# Designing a minibinder for a gammaproteobacterial methyltransferase

The target is a methyltransferase from Gammaproteobacteria, possibly a single domain of it.

Target sequence: MADIQNGMRVLEPSAGKGALALAAQQSALDVKVDMFELMPENNAHLHSMNIKNAKIGDPIDFLSVEPMASFDRIVMNPPFGRQADIKHVSHALKFLKPGGLLVSVMASSVTFRSNKLTTDFRQLIVDRGGHIEELPEGAFKSSGTMVNTVIVVIPG

Starting binder: MSKELKEKLKKDLEEGLELVKKGEDEGFVILDNVLVILHKNAEDEAALEPVFVAANKLTILEGKEDFQSEESLEIREEFRKAVFRFLRAN

This is the structural model for those sequences.
């Protein structure tokens, strides 16, 4: 989905237990992954995994991290509560190199809610030439989740 | 919309509203998912307008730290009523 290629630098801003970071590294050779994770327990877990070619940031709020446009790809499964997914994706875009690609799981409501935060975000997607891919309804029921999501793809 | 889906949505709505009242972020996730399911399954999109108006007011709660105020109760009740009215009529 994120079109990760050999030697790319990848950011996962809300890494949790590192599933996306591991998948990114397995998708191509010599992939470097930077991760942030706010929860100290999860952050410590990431360190204990000894992931090669990985950098793990301090356990601070990603939204407070000063951006640097250093990454070829950004892959995300951000928190959803209180529209945090929109806030995290919007901030993460500042870390993306021109010509890069951001791919994020987001709440399906981003496609239709009419509050200002959401409408501005949809305009941001359009302005960047991005798109939204809908997932089959059953995709998260098989994983045990009841949350309906979409995939948002935004170029740098 | 099937009776089974309506009953699930009513149950999710009540759970989500109770969690929001307690200030728990999971409540907002549940209510947002109720909106998504309604949006996907509505035969008459125009009938959803009151639900969307009430949902836009939920954004006021998404920025708050006090979920016990009169305003918070009013917003939660407006959303509850809008969803129930839609389910009853559709």

All structures and outcomes here are predicted by a model, and none has been measured.

## The surface around target F112 and R113

We begin on the binder's helix 2 with V36→F, which is predicted to diminish binding. Valine nestles among target S108, S109, F112 and N148. Phenylalanine loses S109, suggesting that the ring fits this spot less well, and contacts gained elsewhere do not compensate. The starting binder remains our working design.

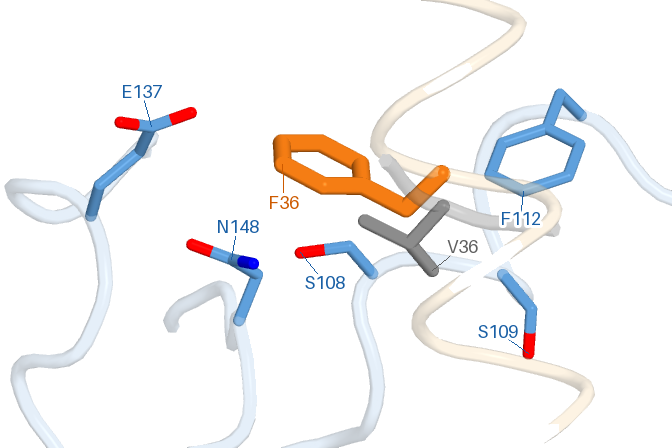
V36→F beside target S108, S109, F112, E137 and N148, with the old side chain gray, the new one orange and the target's residues blue. Throughout, dashed lines are the polar contacts of just the one model drawn; the text follows the consensus of the predictions, so the two can differ.

On helix 3, A55→L is predicted to boost binding. Alanine only grazes target R113, whereas leucine rests against it, probably exploiting the hydrocarbon portion of the arginine. Hydrogen bonds also appear from binder K40 to target N148 and from binder T59 to target R113. L55 joins the working design.

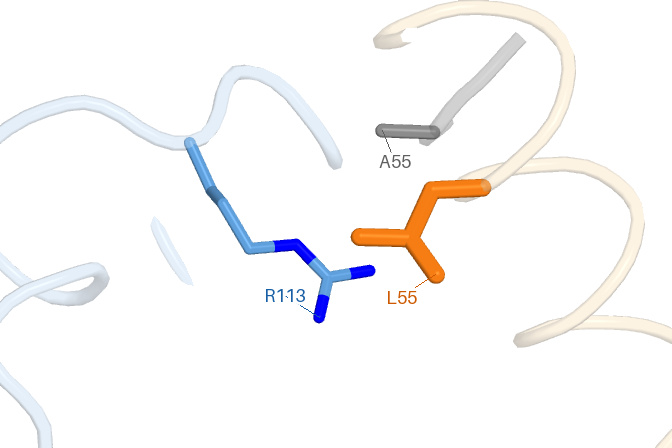
A55→L beside target R113.

With K40→R, computed binding stays about level. Lysine already hydrogen-bonds to target N148. Arginine keeps that bond, leans against the same residue and adds a bond to target S108, with no evident benefit. We keep lysine.

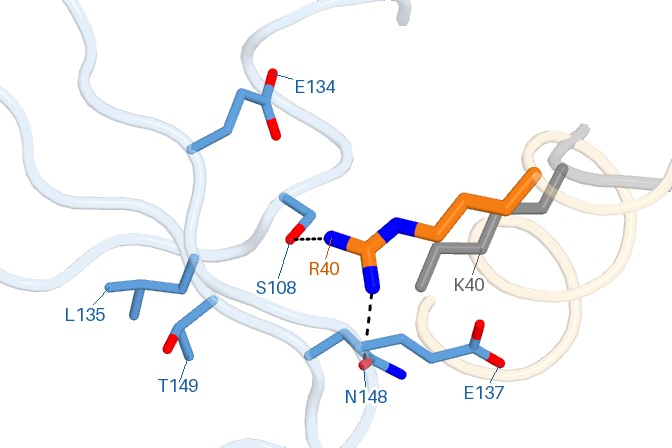
K40→R with target S108, E134, L135, E137, N148 and T149.

The H39→S variant is expected to be a much weaker binder. Histidine lies against the ring of target F112, and serine is probably too small to replace that surface. The model cannot place this variant with confidence, so the explanation rests on the old contact alone.

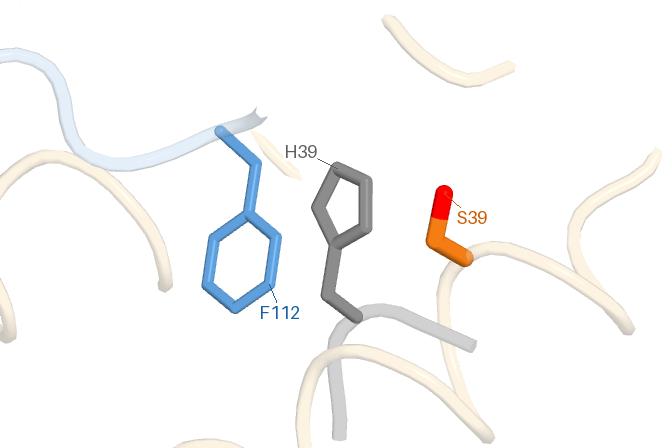
H39→S beside target F112.

## Helix 2, from target R82 to N148

The swap F28→L is predicted to be harmful. Phenylalanine lies against target R82, while leucine finds no consistent partner on the target. Losing that contact is the likely cost, and F28 stays.

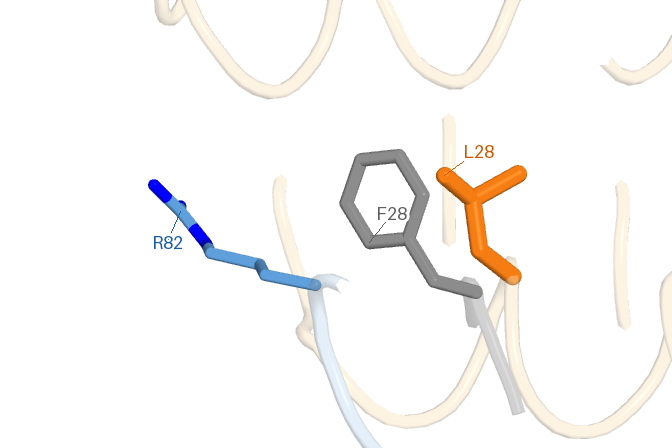
F28→L beside target R82.

For D32→Y, computed binding goes down sharply. Aspartate hydrogen-bonds to target S109 and forms a salt bridge with target R113. Tyrosine removes the negative charge and brings a bulky ring, either of which could disrupt that arrangement. No reliable complex emerges to tell us which.

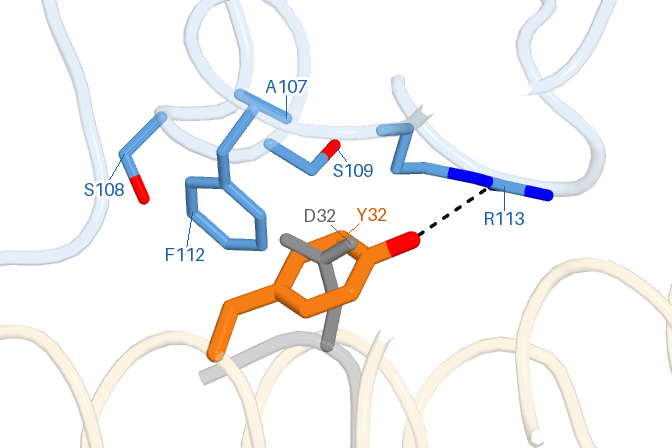
D32→Y with target A107, S108, S109, F112 and R113.

Back at binder position 36, V36→Q is predicted to diminish binding severely. The variant's placement is uncertain, but a longer, polar side chain plausibly sits badly in the niche valine fills beside target F112. Taken with the phenylalanine result, this suggests a preference for something both compact and nonpolar.

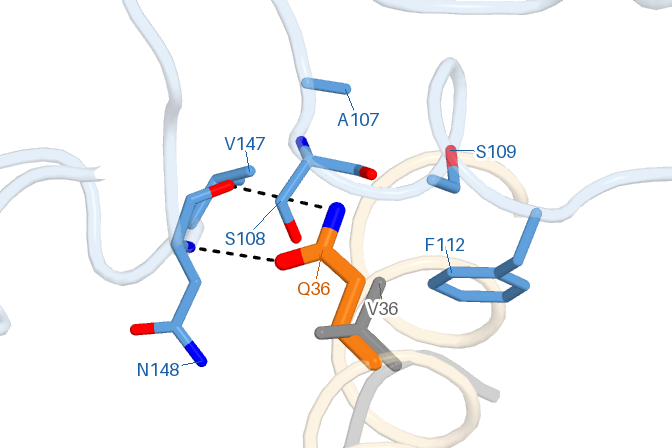
V36→Q with target A107, S108, S109, F112, V147 and N148.

Next comes D32→E, which is predicted to be very harmful. The charge survives and the side chain grows by just one methylene, yet the model finds no convincing way to dock the binder. Since tyrosine also fares poorly, we infer that bridging target S109 and R113 needs aspartate's short reach, and that charge alone is insufficient.

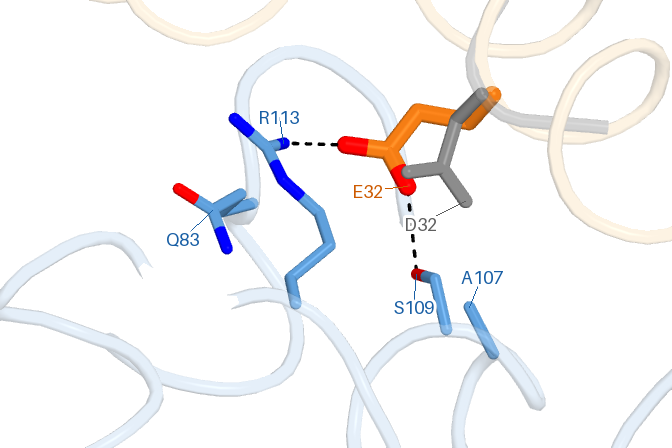
D32→E with target Q83, A107, S109 and R113.

## Helix 3 and target N115

With N56→D, computed binding goes up. In the working design, asparagine simply rests against target N115. Aspartate keeps that contact, adds a hydrogen bond to it and forms a salt bridge with target R113. The likely advantage is a negative charge near the arginine with almost no change in shape. Binder V29 and T59 also pick up packing against target V147 and R82, respectively. We carry D56 forward alongside L55.

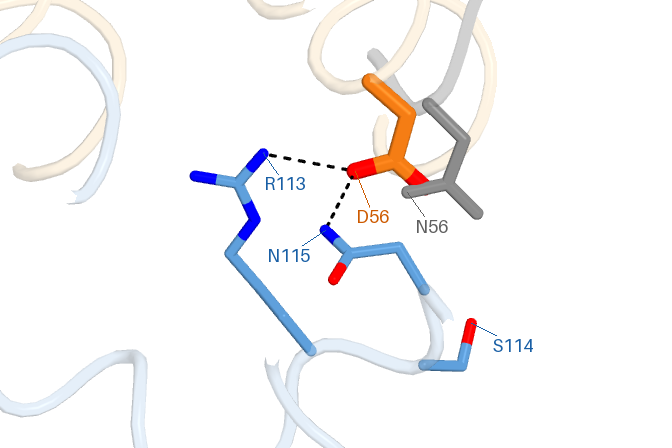
N56→D with target R113, S114 and N115.

## Along helix 2

F28→Q is predicted to be harmless, leaving binding about where it was. Glutamine still lies against target R82, although binder E26 and V29 lose contact with target S143 and V147. Recall that leucine, in an earlier working design, lost touch with R82. What seems to matter is reaching the arginine, with or without a ring. With no gain, F28 remains.

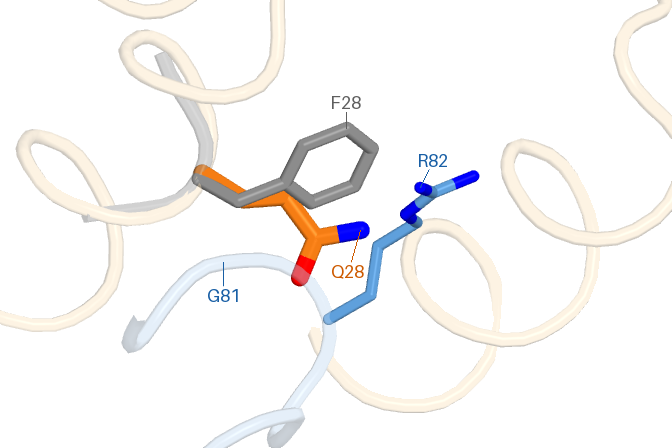
F28→Q with target G81 and R82.

Computed binding hardly moves with I30→F. Isoleucine just brushes target T145, and the larger ring settles against it. Elsewhere the binder gains contact with target R82 but loses packing on target V147 and S108, so the changes may cancel. We leave isoleucine in place.

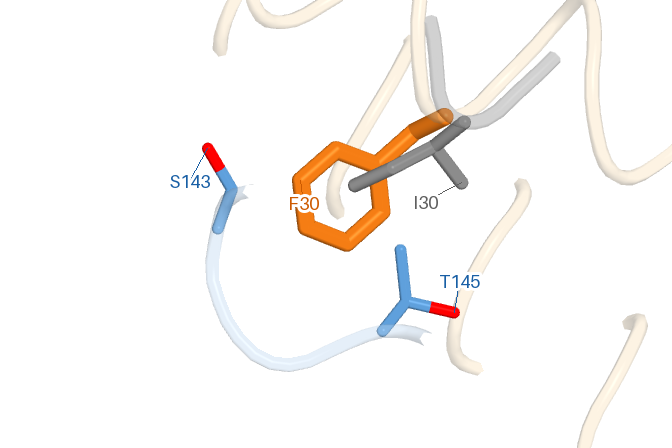
I30→F with target S143 and T145.

The L35→Q variant is expected to bind about as well as the working design. Leucine touches target F112 and R113, while glutamine keeps only F112. This position apparently accepts a polar side chain that still covers the ring, but the swap is not adopted.

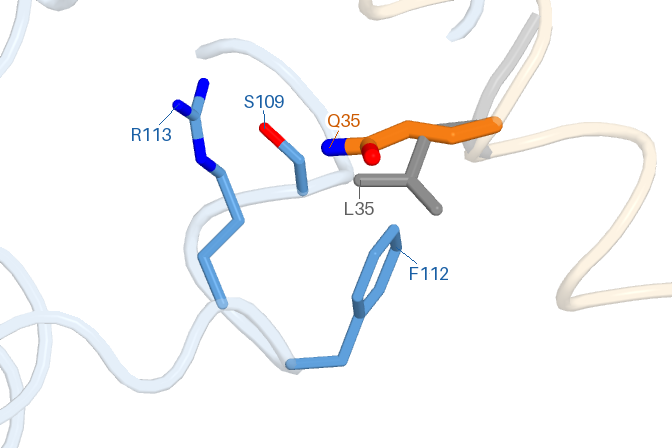
L35→Q with target S109, F112 and R113.

K40→T is predicted to diminish binding. Threonine gives up the hydrogen bond to target N148 and merely skims target E137, while the binder also loses contacts with target S143 and V147. Lysine and arginine both reach N148, so a long, positively charged hydrogen-bond donor seems to suit this position. K40 stays.

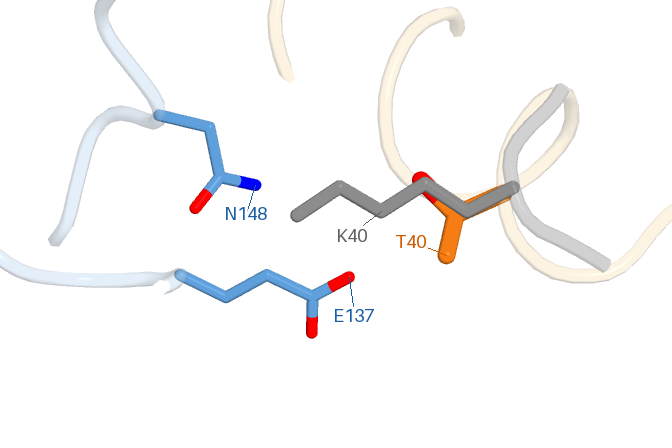
K40→T with target E137 and N148.

## Positions on helices 2 and 3

Two swaps now come together, D25→E and F52→Q, and the pair is predicted to be helpful. At binder position 25, a salt bridge with target R82 gives way to packing against it. At position 52, phenylalanine's contact with target F112 is replaced by glutamine's hydrogen bonds to target S114, including its backbone. An amide suits the exposed polar groups of a loop, but neither swap is tested alone, so we cannot divide the credit. Both enter the working design.

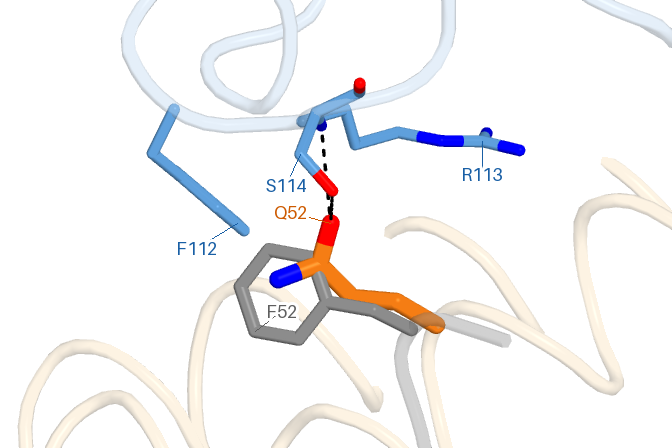
F52→Q with target F112, R113 and S114.

For V34→I, the prediction is essentially no change in binding. Neither side chain makes lasting contact with the target, so the extra carbon has little to act on. Binder E26 regains a hydrogen bond to target S143 without evident benefit, and we keep valine.

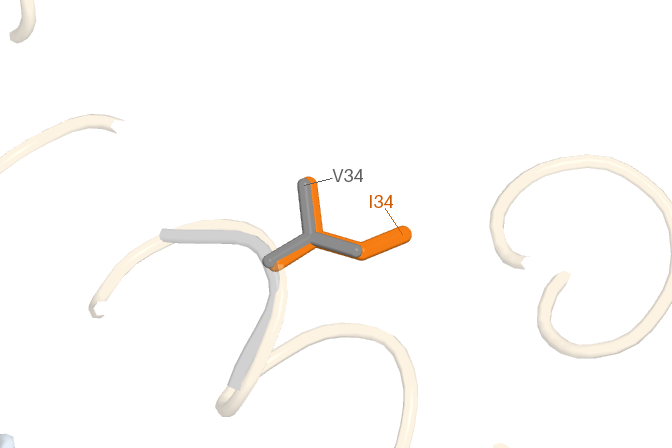
V34→I, with no target residue close enough to be drawn.

## The whole interface

The best design overall carries D25→E, F52→Q, A55→L and N56→D. It is expected to be a far stronger binder than the starting sequence, and its interface is modelled with confidence.

Final binder: MSKELKEKLKKDLEEGLELVKKGEEEGFVILDNVLVILHKNAEDEAALEPVQVALDKLTILEGKEDFQSEESLEIREEFRKAVFRFLRAN

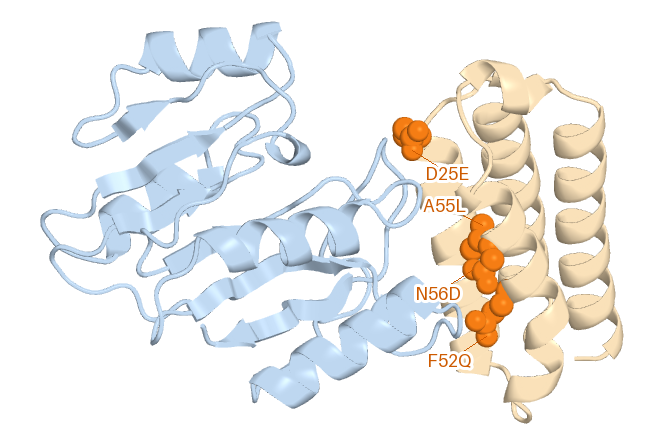
The final complex, with the target pale blue, the binder pale orange and side chains that differ from the start as orange spheres.

So what does this target want? On the binder's helix 2, the predictions favor a short acid, D32, between target S109 and R113, a compact nonpolar V36 beside target F112, and H39 against that same ring. Position 40 prefers a long donor that reaches target N148, and position 28 a side chain that stays against target R82. Binder V29 on target F80 and N33 on target M146 and N148 also support the modelled interface, though neither is varied.

On helix 3, the predictions favor engaging target R113 through both nonpolar packing, from L55, and negative charge, from D56. Binder Q52 at target S114 is favored together with E25 at target R82.

They argue against lengthening D32, making V36 bulky or polar, shortening H39 or K40 to a small hydroxyl side chain, and placing leucine at position 28. Binder positions 30, 34 and 35 tolerate the swaps tried, a reminder that one contact more or less need not change predicted binding.